The surface our nanobody covers is a mostly helical patch on a DUF1810 domain-containing protein. It offers leucine, proline and alanine side chains, along with a group of acidic residues, a pair of arginines and a loop with adjacent glycines.

Here is the target: MDDPFDLERFVQAQAGAYDRALAELRAGEKRSHWMWFVFPQVAGLGSSTMAQRYAISGLSEARAYLAHPVLGPRLRACVDAILDIEGRSAHEVFGAPDDLKLRSSLTLFAQASDEPRFTAALARYFGGEEDPRTLARLRDA

And here is the starting binder: QLQLVESGGGLVQAGGSMRLSCAASRNLKKYFTGWHRQAPGKQRELVAKIFDKVPNYADSVKGRFTISRDNTKNTVYLQMNSLKVEDTAVYYCAAVSYRTGITYWGQGTQVTVSS

In silico complex, binder last:
Amino acid sequence: MDDPFDLERFVQAQAGAYDRALAELRAGEKRSHWMWFVFPQVAGLGSSTMAQRYAISGLSEARAYLAHPVLGPRLRACVDAILDIEGRSAHEVFGAPDDLKLRSSLTLFAQASDEPRFTAALARYFGGEEDPRTLARLRDA
Amino acid sequence: QLQLVESGGGLVQAGGSMRLSCAASRNLKKYFTGWHRQAPGKQRELVAKIFDKVPNYADSVKGRFTISRDNTKNTVYLQMNSLKVEDTAVYYCAAVSYRTGITYWGQGTQVTVSS
């Protein structure tokens, strides 16, 4: 199977972390380190080694991520989990700066898909406001 | 299955106001909800939608129509002000599951704006 974007990097990163990440989201509070590879964002927003390693290059990679038989269902489950949380802000669930990374990631996948869950999560946590830095990066690509 | 029942349509003079209601058979927390309309000889078009207190409107109705949702009553409302003859249509309530993308429709209610 060809993997032109090396999506395998996400599969490997999630192998020891996904179940815990999903459980933390369902409990309403992120407690461990998984943000970069569970809610990935577009390239160019962060400068750290982790931010660069797990950056999504553009809409083609984001669409491939959503179509991936492991990664797509996992992202959807995590988005559905945060939509099931009641009475908590993105800051209360994720802390800073991971709340802003959530907005960036949801913006990326809302641009890559017409699935309503991504815009629903943007509405719930960010008043429907997309991340302008993400939008700018996607237009420049 | 989710059932949607519209009410509140009828005849109104141009410049007038009307409020449509859409009663749902179950909780709407997992749904985008909204209103579409179909004028004679035209395709059905989105009028307004709302999720979690965040509304979106078609350009043709911005500033005149207000969508709202009362989750305790499982009801979606469309307040239509400054009505124009071109607003004449059958208005359909819709709900879209954000998990599955499945869309549920009401049977529609006629709105007629006379000059």

Every structure and every effect on binding you will meet is computed, not measured. Residues are numbered sequentially along each chain, not by an antibody scheme.

At the start, the binder's CDR1 pairs K29 with target E86 and lays F32 against P116, T119 and A120. From CDR2, F51 meets target L83 and A120, D52 pairs with R124, and V54 rests on A123 and G127. From CDR3, Y98 lies across target L83, P116, R117 and A120, while R99 forms salt bridges with D80 and D84. Each mutant is built on the best design so far, which we call the reference, and is compared with it.

K to Y at position 30 is predicted to weaken binding to the target. This CDR1 residue only grazes target D84, whether it is lysine or tyrosine. The visible loss is elsewhere: binder R99 gives up its packing and salt bridge with target D80, so the cost may be partly indirect. We keep the lysine.

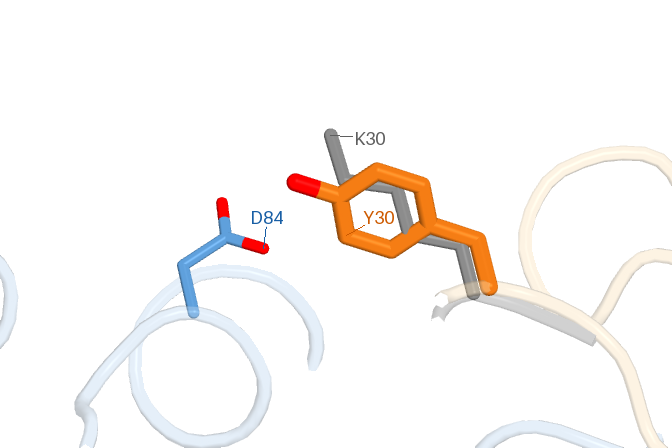
K to Y at position 30 beside target D84, with the old side chain gray, the new one orange and target residues blue. The close-ups each come from a single predicted structure, whose polar contacts are dashed; the discussion ignores those that don't recur across predictions.

The next mutant combines F to H at position 51 with Y to R at position 98, and the bottom line is far poorer predicted binding. In the reference, both rings lie against target L83 and A120. The mutant has no reliable placement on the target. More polar side chains probably suit that nonpolar surface badly, though we cannot divide the blame. Neither substitution is kept.

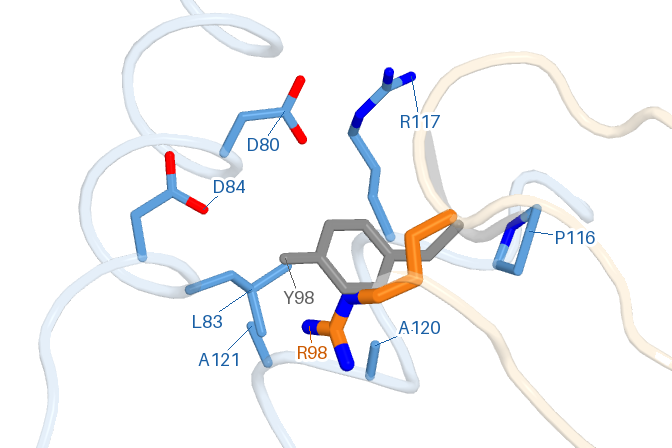
Y to R at position 98, laid onto the earlier design's pose, with target D80, L83, D84, P116, R117, A120 and A121.

In this model, V to K at position 54 appears to leave the binder much worse at binding the target. Valine sits against target A123 and G127, whereas the lysine mutant cannot be positioned with any certainty. Neither target residue offers a countercharge, so a long, charged side chain is plausibly a poor match. Valine stays.

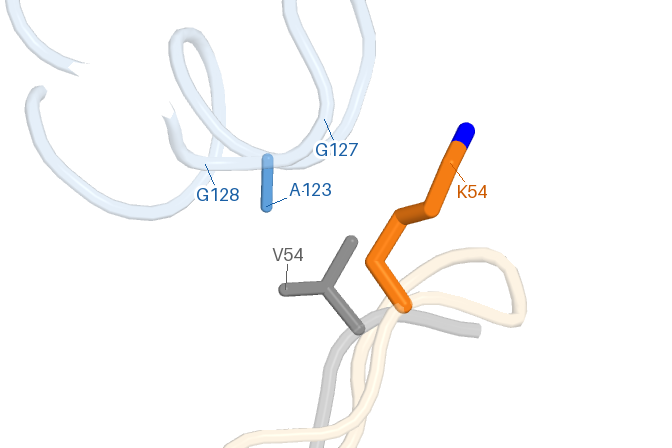
V to K at position 54, with target A123, G127 and G128.

After G to A at position 101, the binder is expected to hold on to the target more tightly than the reference does. The CDR3 glycine hardly reaches target P116, while alanine settles against it. The added methyl group likely supplies nonpolar contact with the proline ring, and alanine may also steady the loop. This mutant becomes the reference.

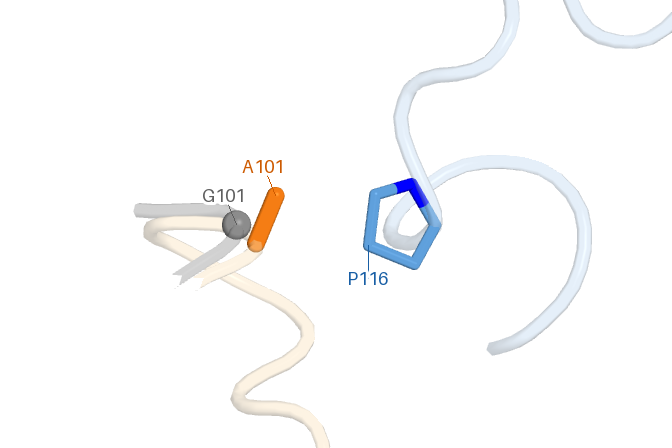
G to A at position 101, with target P116.

With R to S at position 99, the predicted affinity of the binder for the target falls. Serine preserves the backbone hydrogen bond to target R117, but loses the packing on D80 and the salt bridges with D80 and D84. That suggests the reach and positive charge of arginine matter beside these acids, and we retain it.

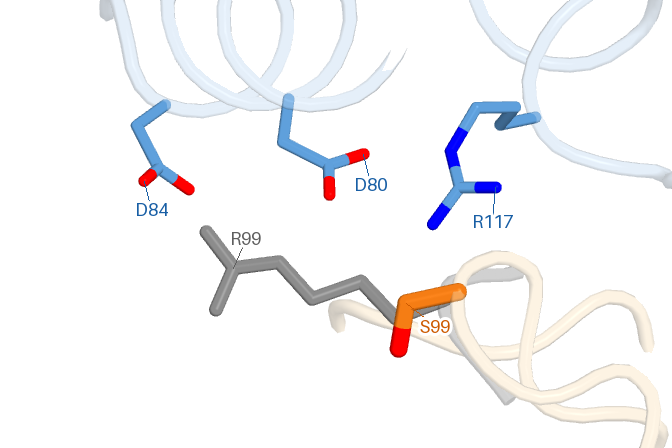
R to S at position 99, with target D80, D84 and R117.

V to Y at position 54 sharply weakens modelled binding. Where valine fits against target A123 and G127, tyrosine leaves us without a dependable complex. Tyrosine is uncharged, so size is the likelier problem it shares with lysine. The reference is unchanged.

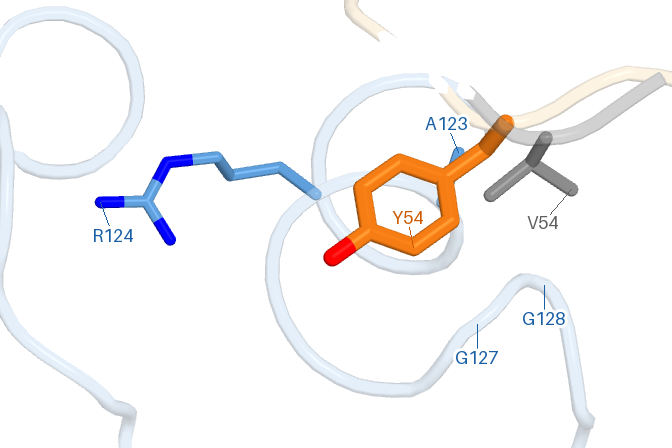
V to Y at position 54, with target A123, R124, G127 and G128.

The bottom line on D to R at position 52: much poorer computed binding. The binder's aspartate lies against target R124 and forms a salt bridge with it. Arginine would bring a larger, positive side chain up to another positive one. Repulsion or crowding is a reasonable inference, although the mutant's arrangement is too uncertain to show either. We keep the aspartate.

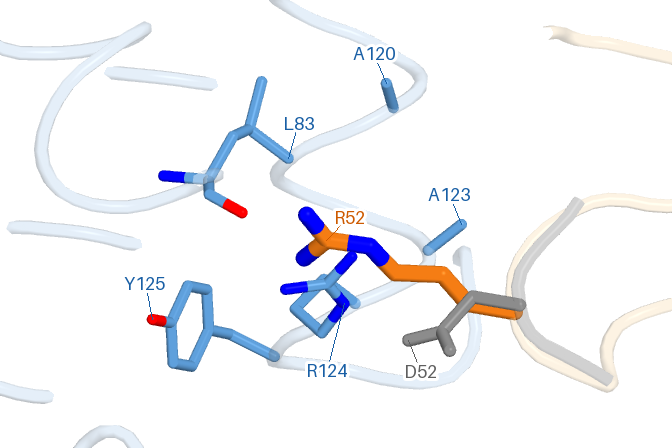
D to R at position 52, laid onto the earlier design's pose, with target L83, A120, A123, R124 and Y125.

In this model, F to T at position 51 appears to make the binder far worse at binding the target. Phenylalanine spans target L83 and A120, and with threonine no convincing fit emerges. A short, partly polar side chain probably cannot cover what the ring does. The substitution is dropped.

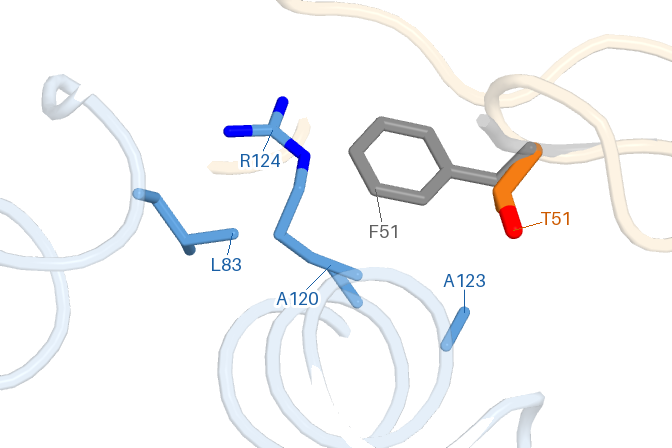
F to T at position 51, laid onto the earlier design's pose, with target L83, A120, A123 and R124.

After L to I at position 28 together with S to H at position 97, the binder is predicted to grip the target more tightly than the reference does. Position 28, in CDR1, has no consistent target contact before or after, and position 97, in CDR3, only skims target P116 in both. Elsewhere, binder Y98 gains a hydrogen bond to target D84 and comes off P116, while binder F51 comes off target L83. The loops may be settling differently, but neither substitution can take the credit alone. Both enter the new reference.

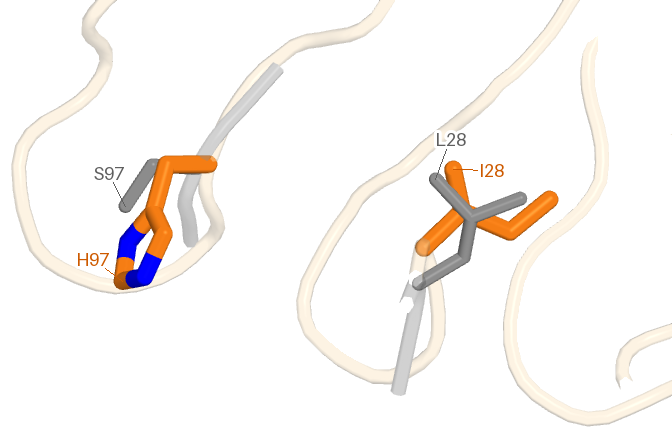
S to H at position 97 and L to I at position 28, with no target residue close enough to be drawn.

With F to Y at position 32 and F to W at position 51, the expected affinity falls steeply. In the reference, binder F32 covers target P116, T119 and A120, and binder F51 also meets A120. The mutant yields no trustworthy complex. Both replacements are aromatic but larger, so crowding around target A120 could arise from either. Both phenylalanines remain.

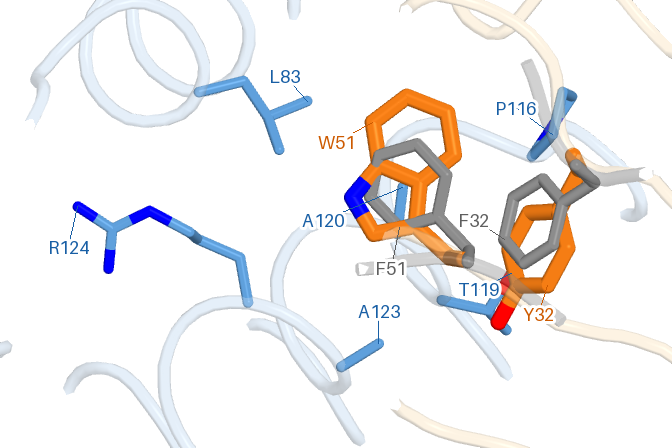
F to Y at position 32 and F to W at position 51, with target L83, P116, T119, A120, A123 and R124.

F to N at position 51 is predicted to weaken binding greatly. The ring that rests on target A120 gives way to a small polar amide, and the binder's placement becomes uncertain. As with threonine, the likely cause is lost hydrophobic packing. The reference stands.

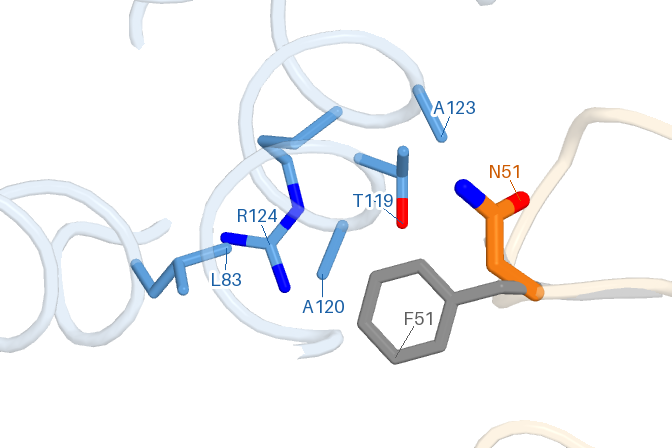
F to N at position 51, laid onto the earlier design's pose, with target L83, T119, A120, A123 and R124.

Now take F to R at position 32 with V to Y at position 54. Bottom line: far poorer modelled binding. The original side chains cover target P116, T119, A120, A123 and G127, and the mutant gives no reliable contacts to compare. Tyrosine at 54 is already very costly alone, so we learn little about arginine at 32. We keep neither.

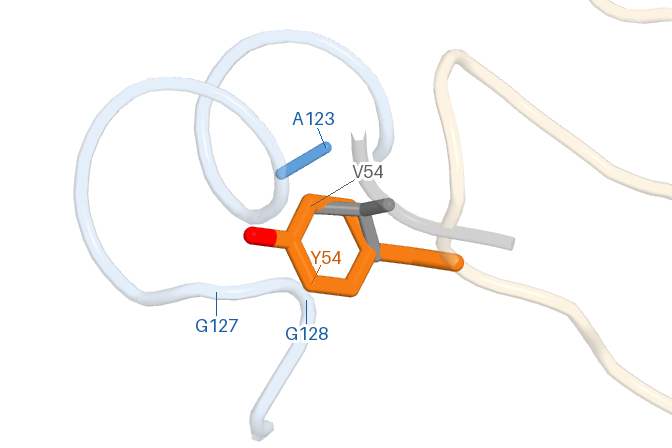
V to Y at position 54, with target A123, G127 and G128.

In this model, V to T at position 96 appears to leave the binder better at binding the target. Threonine has nearly the shape of valine, with a hydroxyl in place of a methyl, and either one merely brushes target P116. Its CDR3 neighbour Y98, however, regains packing against target R117, which has lapsed in the reference. A small adjustment of the loop may be responsible. This mutant is now the reference.

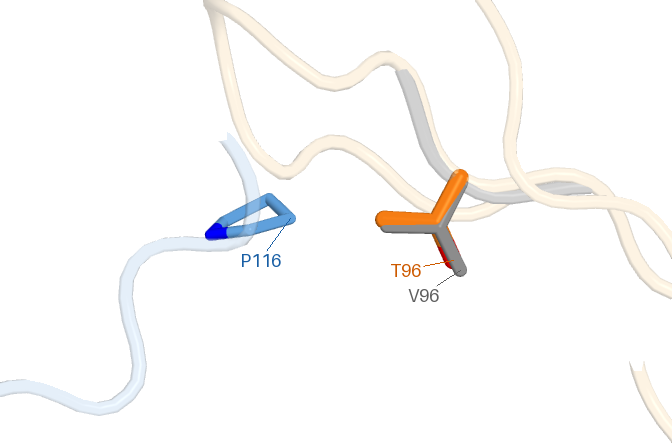
V to T at position 96, with target P116.

After H to Y at position 97, the binder is expected to hold on about as tightly as the reference does. Both rings make only glancing contact with target P116. Binder Y98 picks up packing on that proline and loses its hydrogen bond to target D84, changes that may roughly cancel. Histidine stays.

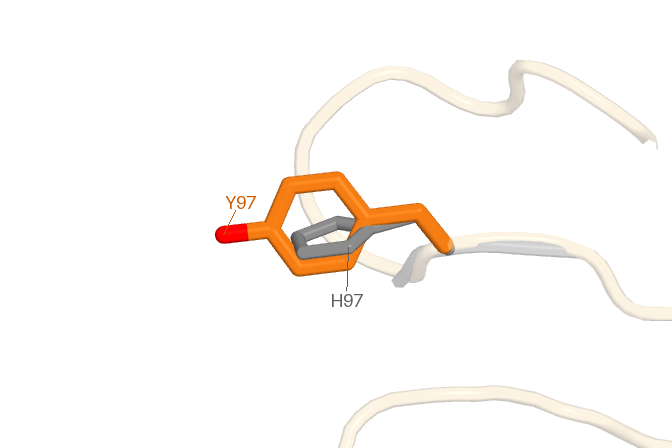
H to Y at position 97, with no target residue near enough to be drawn.

With K to R at position 29 and Y to R at position 98, computed affinity drops a long way. In the reference, binder K29 pairs with target E86. Binder Y98 lies against target L83, R117 and A120, and hydrogen bonds to D84 and, backbone to backbone, to R117. No well-defined complex emerges for the mutant. Since position 29 keeps its charge, the lost tyrosine is the likelier culprit, but no mutant isolates it. Both substitutions are discarded.

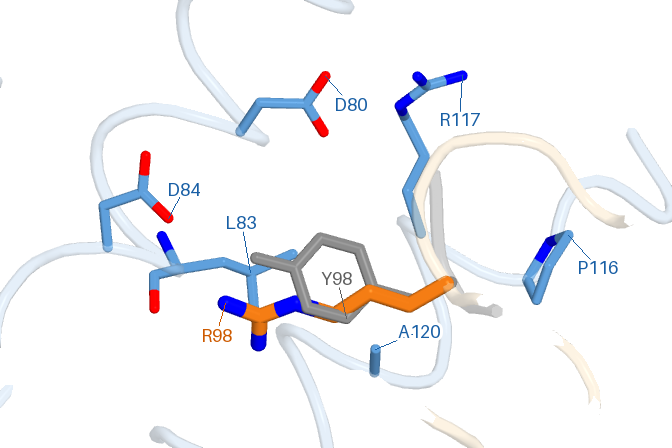
Y to R at position 98, laid onto the earlier design's pose, with target D80, L83, D84, P116, R117 and A120.

V to L at position 54 weakens predicted binding to the target. Leucine still rests on target A123 and G127, but binder D52 loses its packing on target R124, and binder Y98 its hydrogen bond to target D84. Even a little extra bulk may nudge the binder out of place, which fits the heavier penalties for lysine and tyrosine. We stay with valine.

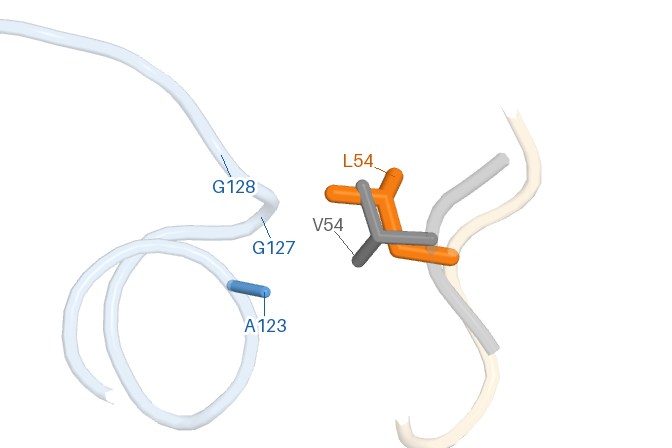
V to L at position 54, with target A123, G127 and G128.

The bottom line on D to S at position 52 with R to W at position 99: poorer predicted binding. Serine lies against target R124 just as the aspartate does, which in this reference shows no salt bridge. Tryptophan contacts target D80 and hydrogen bonds to it, but the salt bridges with D80 and D84 disappear, as does the backbone hydrogen bond to R117. The lost positive charge is a plausible cause, as with serine at 99, though position 52 may contribute. Neither substitution is carried forward.

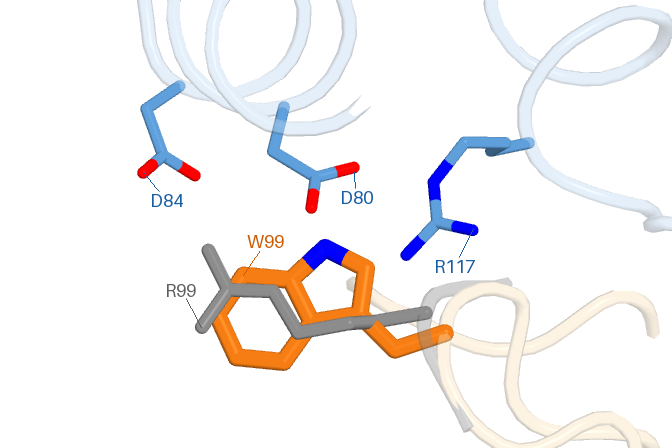
R to W at position 99, with target D80, D84 and R117.

The best design of the series therefore carries L to I at position 28, V to T at position 96, S to H at position 97 and G to A at position 101. It is predicted to bind far better than the starting binder, and its interface is modelled with confidence.

Here is its sequence: QLQLVESGGGLVQAGGSMRLSCAASRNIKKYFTGWHRQAPGKQRELVAKIFDKVPNYADSVKGRFTISRDNTKNTVYLQMNSLKVEDTAVYYCAATHYRTAITYWGQGTQVTVSS

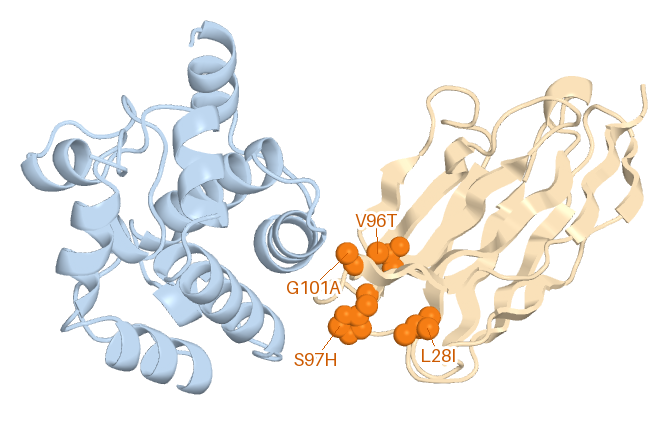
The whole final complex, with the target pale blue, the binder pale orange and the side chains that differ from the start as orange spheres.

So what does this target want from a binder? The predictions favor aromatic cover over target L83, P116 and A120, supplied by binder F32, F51 and Y98. The evidence is most direct for F51, since the other two are changed only in pairs. They favor compact nonpolar side chains alongside: valine at 54 against target A123 and G127, and alanine at 101 against target P116.

Facing the target's acids, they favor positive charge, most clearly binder R99 with target D80 and D84, even though it sits near target R117. In the final model, binder K29 also pairs with target E86, and binder K30 with target D84. Opposite target R124, aspartate at 52 is much preferred to arginine. Binder T96, and I28 with H97, seem to help indirectly.

What the predictions disfavor is extra bulk at binder position 54, a small polar residue at 51, a charge reversal at 52, and giving up the basic side chains at 30 and 99.